Q: The target is damage-inducible protein CinA from Hyphomicrobiales: MEKVPSENDIVARANAVMRRLTHARLSVITAESCSGGLVCAVLSQAEGAGSSLQGGFIAYTKQQKEMSLGVPAALLAEVGSVAPEVARLMAEGALARSPADIALVLTGVVGPAEDEDGNPVGRVVFACGTREEAIGAETKEFGDIGPEDLRRLVVMHSLELLDGKITGLATGRDA

The starting design is a 70-residue minibinder: MEAKQLIYLLKLPDGRYKLIILSRKKGKKSFEVNVFYSKDLEELKKKTEEVAKEARKEGYEVFVKMKVDN

Structure prediction before any mutation:
Amino acid sequence: MEKVPSENDIVARANAVMRRLTHARLSVITAESCSGGLVCAVLSQAEGAGSSLQGGFIAYTKQQKEMSLGVPAALLAEVGSVAPEVARLMAEGALARSPADIALVLTGVVGPAEDEDGNPVGRVVFACGTREEAIGAETKEFGDIGPEDLRRLVVMHSLELLDGKITGLATGRDA
Amino acid sequence: MEAKQLIYLLKLPDGRYKLIILSRKKGKKSFEVNVFYSKDLEELKKKTEEVAKEARKEGYEVFVKMKVDN
Repeated sequence: MEKVPSENDIVARANAVMRRLTHARLSVITAESCSGGLVCAVLSQAEGAGSSLQGGFIAYTKQQKEMSLGVPAALLAEVGSVAPEVARLMAEGALARSPADIALVLTGVVGPAEDEDGNPVGRVVFACGTREEAIGAETKEFGDIGPEDLRRLVVMHSLELLDGKITGLATGRDA
Repeated sequence: MEAKQLIYLLKLPDGRYKLIILSRKKGKKSFEVNVFYSKDLEELKKKTEEVAKEARKEGYEVFVKMKVDN
């Protein structure tokens, strides 16, 4: 059973991740759809945000994903908003428009119904990466557990991905 | 599904250009993503023509969009 994090759990994780970003001298930019900017907001509250949080994009609609992040409209028409290719290109787009080292990206469905492309509630695709790699994407199925709980799981998973990316970059940079 | 290629050439806020080449082989559901950056628009235009020509020769349906003019 996947436990829905408390607000305190999220705050603690955000502070820990931000400390690691700051110590590694890394910065992050977000690109969010269904979370409405909540990942960026959570990170902004952490100590060190002024030095390590570059900012974030909110690209809720297909049109805004194209306009803000350069995700091709024809791709969105072919595969929908919730697809690995789209998350990768949202990350690439954010990095191309920012001096940040890391893009942390998500696109998904929080409800109350499936999206216009037939993606079920609770499906969220994440991407987290840098300009120096082929950015991977991960699809999670959280289920239709209600929008408030779902957003908390989405935020926590985003922070976990960011935390793991910091670890991978520290190892790779020292090599 | 049919072989399809989507090519986008975009101007970035920092003055560079970005070329996105999305290729879906016949029978596949997902697109392979390739991204290129350059300050030289003509270099990317030439690459676009080259890639599109080869893809059409190989049976791809090719869509090209350029958003490099204001």

Where do they meet?

A: The binder's strands and loops lie against a mostly helical site. There the target offers nonpolar Pro72, Ala74, Leu75, Val79, Leu89 and Ala96, along with Gly70, Arg97 and several glutamates. All structures and effects on binding here are computed predictions, plausible but unmeasured.

Q: Binder Arg16, on strand 2, only grazes target Ala96. Would Arg16 to Ile be expected to raise or lower binding?

A: Lower it sharply, most likely. Ile16 makes no lasting contact. Binder Val35 gains packing on target Glu92, but binder Lys4, Tyr8 and Pro13 lose contacts, suggesting a shifted fit.

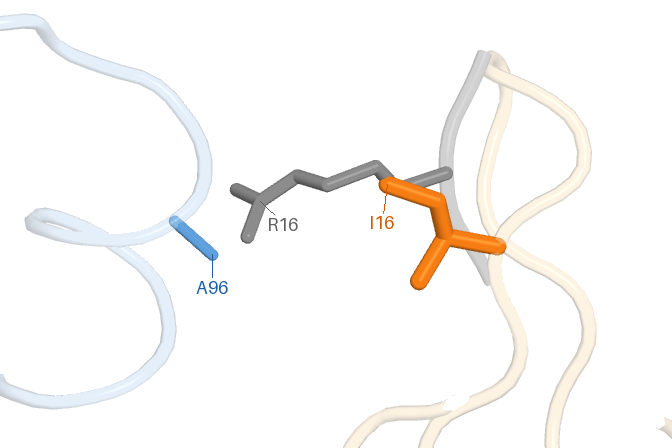
Arg16 to Ile near target Ala96, with the old side chain gray, the new orange and target residues blue. In every panel, a dashed line is a polar contact in that particular model; some don't hold up in repeat predictions, and the text doesn't count them.

Q: Does binding rise if that same grazing residue changes from Arg16 to Asn?

A: No, it is predicted to fall steeply, and the variant cannot be placed reliably. Arginine's faint contact doesn't explain why both replacements fare so poorly.

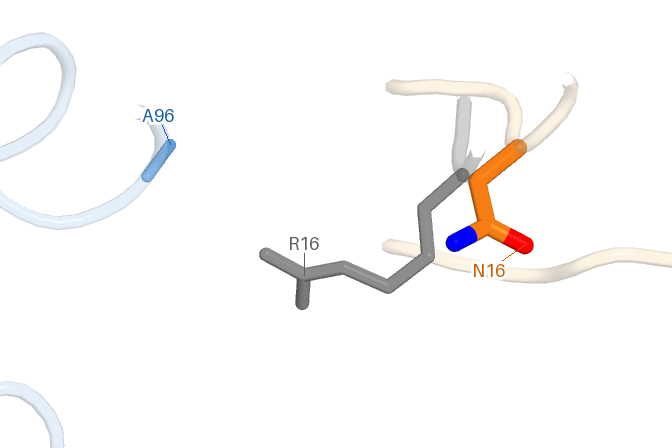
Arg16 to Asn, with target Ala96.

Q: Binder Pro13, in a loop, rests against target Arg97. What is the impact of Pro13 to Trp?

A: Strongly negative, most likely. No dependable bound arrangement emerges. The loop may need proline's rigidity, or lack room for tryptophan.

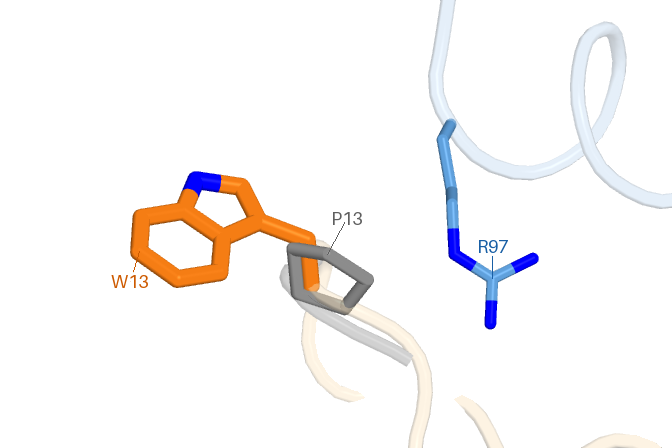
Pro13 to Trp overlaid on the earlier pose, with target Arg97.

Q: Binder Ile20, on strand 2, touches target Pro72 and Leu89. Would Ile20 to Ala strengthen or weaken binding?

A: Weaken it, the predictions say. Alanine loses both contacts, probably being too short, and binder Lys67 loses its salt bridge to target Glu66.

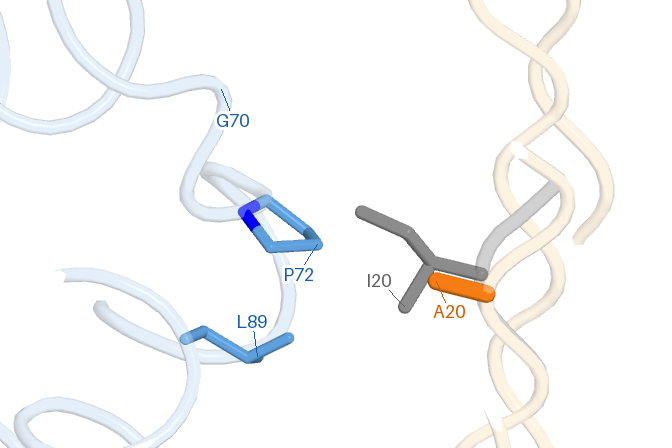
Ile20 to Ala, with target Gly70, Pro72 and Leu89.

Q: On strand 1, binder Tyr8 lies against target Pro72 and Ala74 and hydrogen-bonds to the backbone of Ala73 and Ala74. Does Tyr8 to Gln improve binding?

A: Yes, predicted binding rises, and this variant becomes the working design. Gln8 keeps only the Pro72 contact, so the contacts don't explain the gain. Perhaps a smaller side chain fits more easily.

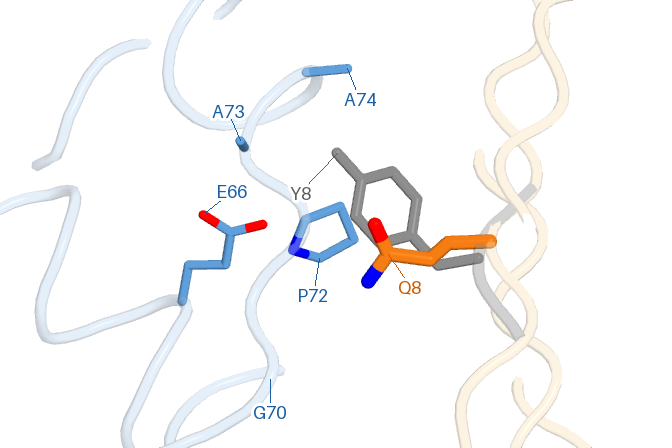
Tyr8 to Gln, with target Pro72, Ala73 and Ala74.

Q: Binder Leu22, on strand 2, nestles against target Pro72 and Leu75. How would you describe the effect of Leu22 to Lys?

A: Very negative, most likely. The modelled complex becomes uncertain, plausibly because burying a charge against nonpolar residues is costly.

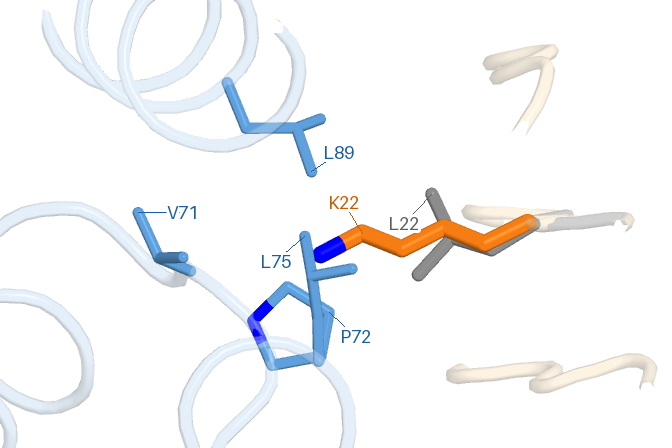
Leu22 to Lys overlaid on the earlier pose, with target Pro72, Leu75 and Leu89.

Q: Binder Leu10, on strand 1, just brushes target Gly70 and Arg97. Should Leu10 to Gln raise or lower binding?

A: It is expected to raise it, and the mutation joins the working design. Gln10 settles against Gly70 and hydrogen-bonds to its backbone, which leucine's side chain cannot do. That bond may explain the gain.

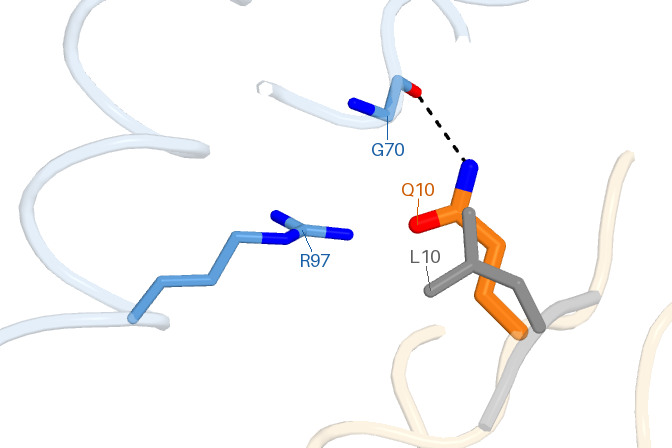
Leu10 to Gln, with target Gly70 and Arg97.

Q: Binder Gln8 touches target Pro72. Does binding rise after Gln8 to Ser?

A: No, it is predicted to stay about level, so Gln8 remains. Serine also touches Pro72, suggesting that either modest polar residue suffices.

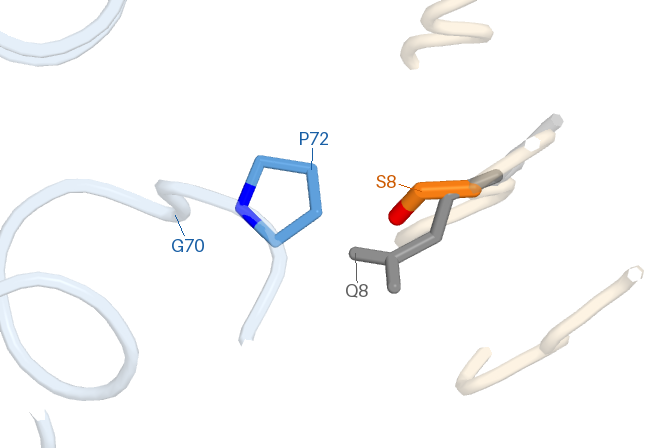
Gln8 to Ser, with target Gly70 and Pro72.

Q: Binder Leu12, on strand 1, sits against target Ala96. What impact does Leu12 to Tyr have?

A: A large negative one, by prediction. Tyrosine keeps Ala96 and adds packing and a hydrogen bond with target Arg97. However, binder Gln10 loses target Gly70 and binder Pro13 loses Arg97, so the ring may displace its neighbors.

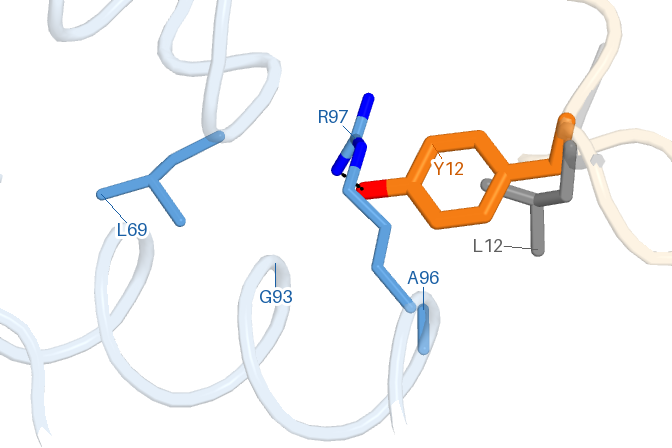
Leu12 to Tyr, with target Ala96 and Arg97.

Q: Binder Leu6, on strand 1, contacts target Ala74 and Leu75. Which way would Leu6 to Val move binding?

A: Down, most likely. The shorter valine keeps Ala74 but misses Leu75. That apparently outweighs new links from binder Gln10 to target Arg97 and binder Lys65 to target Glu66.

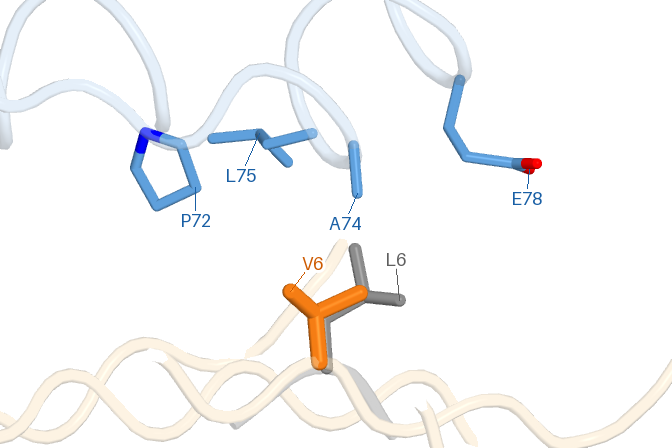
Leu6 to Val, with target Ala74 and Leu75.

Q: Binder Lys18, on strand 2, lies near target Arg97, which is also positive. Does Lys18 to Gln increase binding?

A: Yes, computed binding rises, and the working design takes the mutation. Gln18 only skims target Glu92, Ala96 and Arg97, so relief of repulsion is the likely reason. Binder Val35 also gains packing on Glu92, while binder Gln10 loses its packing on target Gly70.

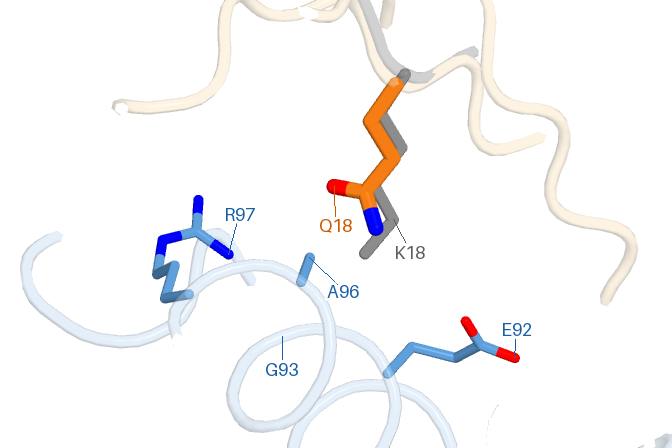
Lys18 to Gln, with target Glu92, Ala96 and Arg97.

Q: Binder Leu12 still rests on target Ala96. How would you rate Leu12 to Arg?

A: Strongly negative, most likely. Arginine keeps that contact, but binder Leu22 and Val35 lose target Leu89 and Glu92, respectively. Like tyrosine, it may be too large, and its charge may also repel target Arg97.

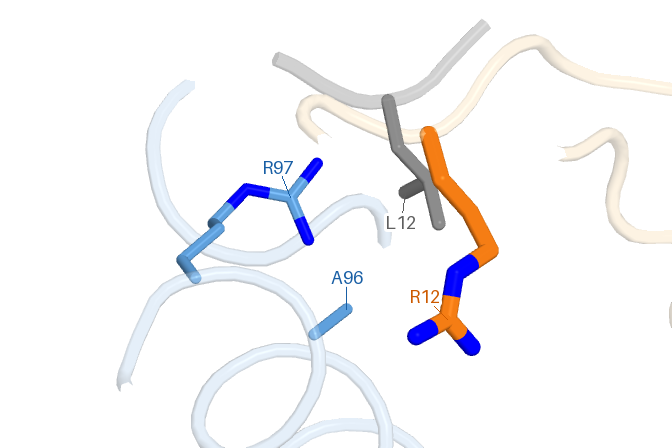
Leu12 to Arg, with target Ala96 and Arg97.

Q: Binder Ile20 spans target Pro72 and Leu89. Would Ile20 to Val raise or lower binding?

A: Neither; predicted binding hardly changes, so Ile20 stays. Valine loses Pro72 but, unlike alanine, holds Leu89, which may be the contact that matters. Binder Gln8 and Gln10 also gain hydrogen bonds to target Gly70 and Arg97, respectively.

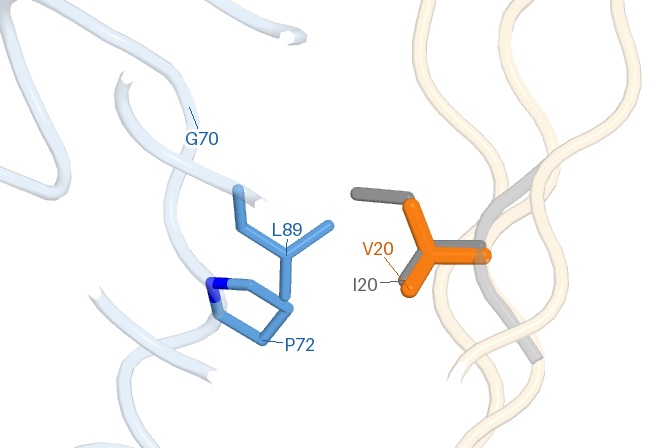
Ile20 to Val, with target Gly70, Pro72 and Leu89.

Q: From a loop, binder Phe31 touches target Leu75, Glu78, Val79 and Glu85, with a backbone hydrogen bond to Glu85. Does binding rise after Phe31 to Ser?

A: No, it is expected to drop sharply. Serine retains only the Glu85 interactions. Losing the ring's broad packing probably dominates, despite new contacts from binder Leu6 and Arg16.

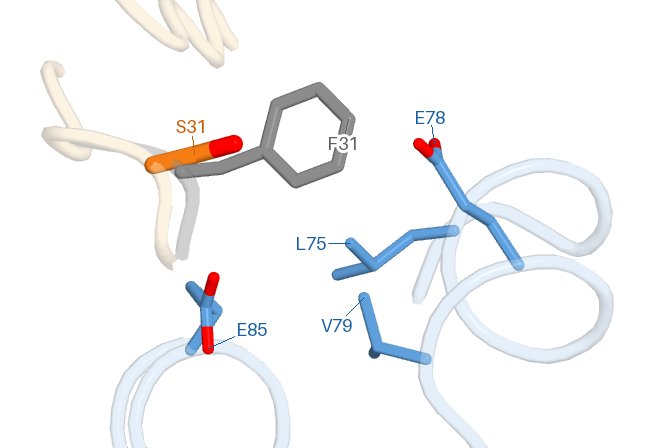
Phe31 to Ser, with target Leu75, Glu78, Val79 and Glu85.

Q: Binder Leu6 leans on target Ala74 and Leu75. What is the effect of Leu6 to Phe?

A: Negligible, most likely, so Leu6 is kept. Phenylalanine holds both contacts and adds target Glu78. Given valine's result, reaching Leu75 seems to matter more than extra bulk.

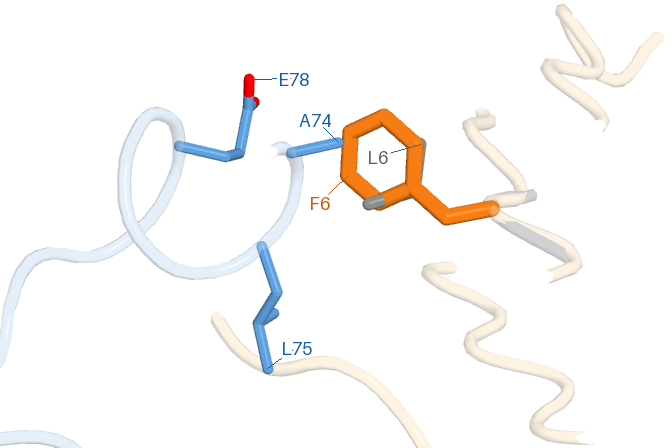
Leu6 to Phe, with target Ala74, Leu75 and Glu78.

Q: Binder Gln18 lightly touches target Glu92, Ala96 and Arg97. Would Gln18 to Asp help or hurt binding?

A: Neither; modelled binding is about the same, and Gln18 stays. Aspartate finds no stable partner, though binder Gln8 gains a hydrogen bond to target Gly70's backbone. Avoiding a positive charge here appears to be enough.

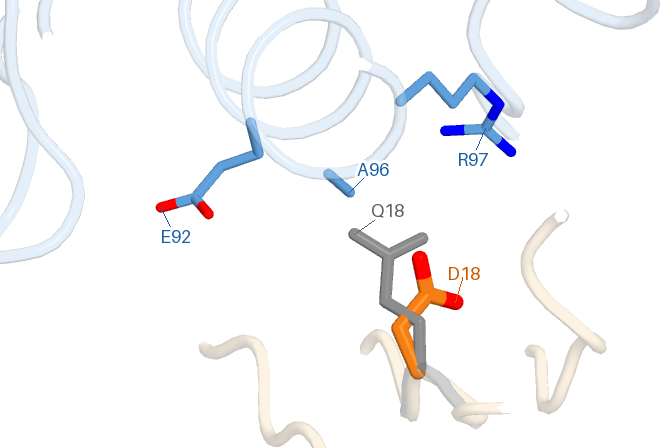
Gln18 to Asp, with target Glu92, Ala96 and Arg97.

Q: Which design comes out best overall?

A: The one combining Tyr8 to Gln, Leu10 to Gln and Lys18 to Gln. It is predicted to bind far better than the start, with a confidently modelled interface: MEAKQLIQLQKLPDGRYQLIILSRKKGKKSFEVNVFYSKDLEELKKKTEEVAKEARKEGYEVFVKMKVDN

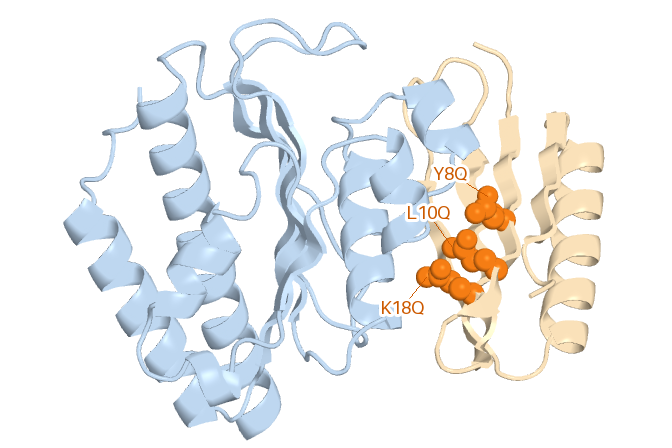
The final complex, with the target pale blue, the binder pale orange and the changed side chains as orange spheres.

Q: So what does this target want from a binder?

A: The predictions favor nonpolar coverage of target Pro72, Leu75 and Leu89. On the binder, that means the Phe31 ring, Leu22, leucine or phenylalanine at position 6, and isoleucine or valine at 20. They also favor glutamine or serine at 8, Gln10 bonding to target Gly70's backbone, and glutamine or aspartate at 18. Binder Leu12, Pro13 and Arg16 are best retained. Binder Lys4 and Arg24 form modelled salt bridges with target Glu78, as binder Lys67 does with target Glu66, though no variant changes those residues.

The predictions disfavor trimming nonpolar side chains until they miss target Leu75 or Leu89, putting bulkier residues at binder positions 12 and 13, and placing positive charge at 12, 18 or 22.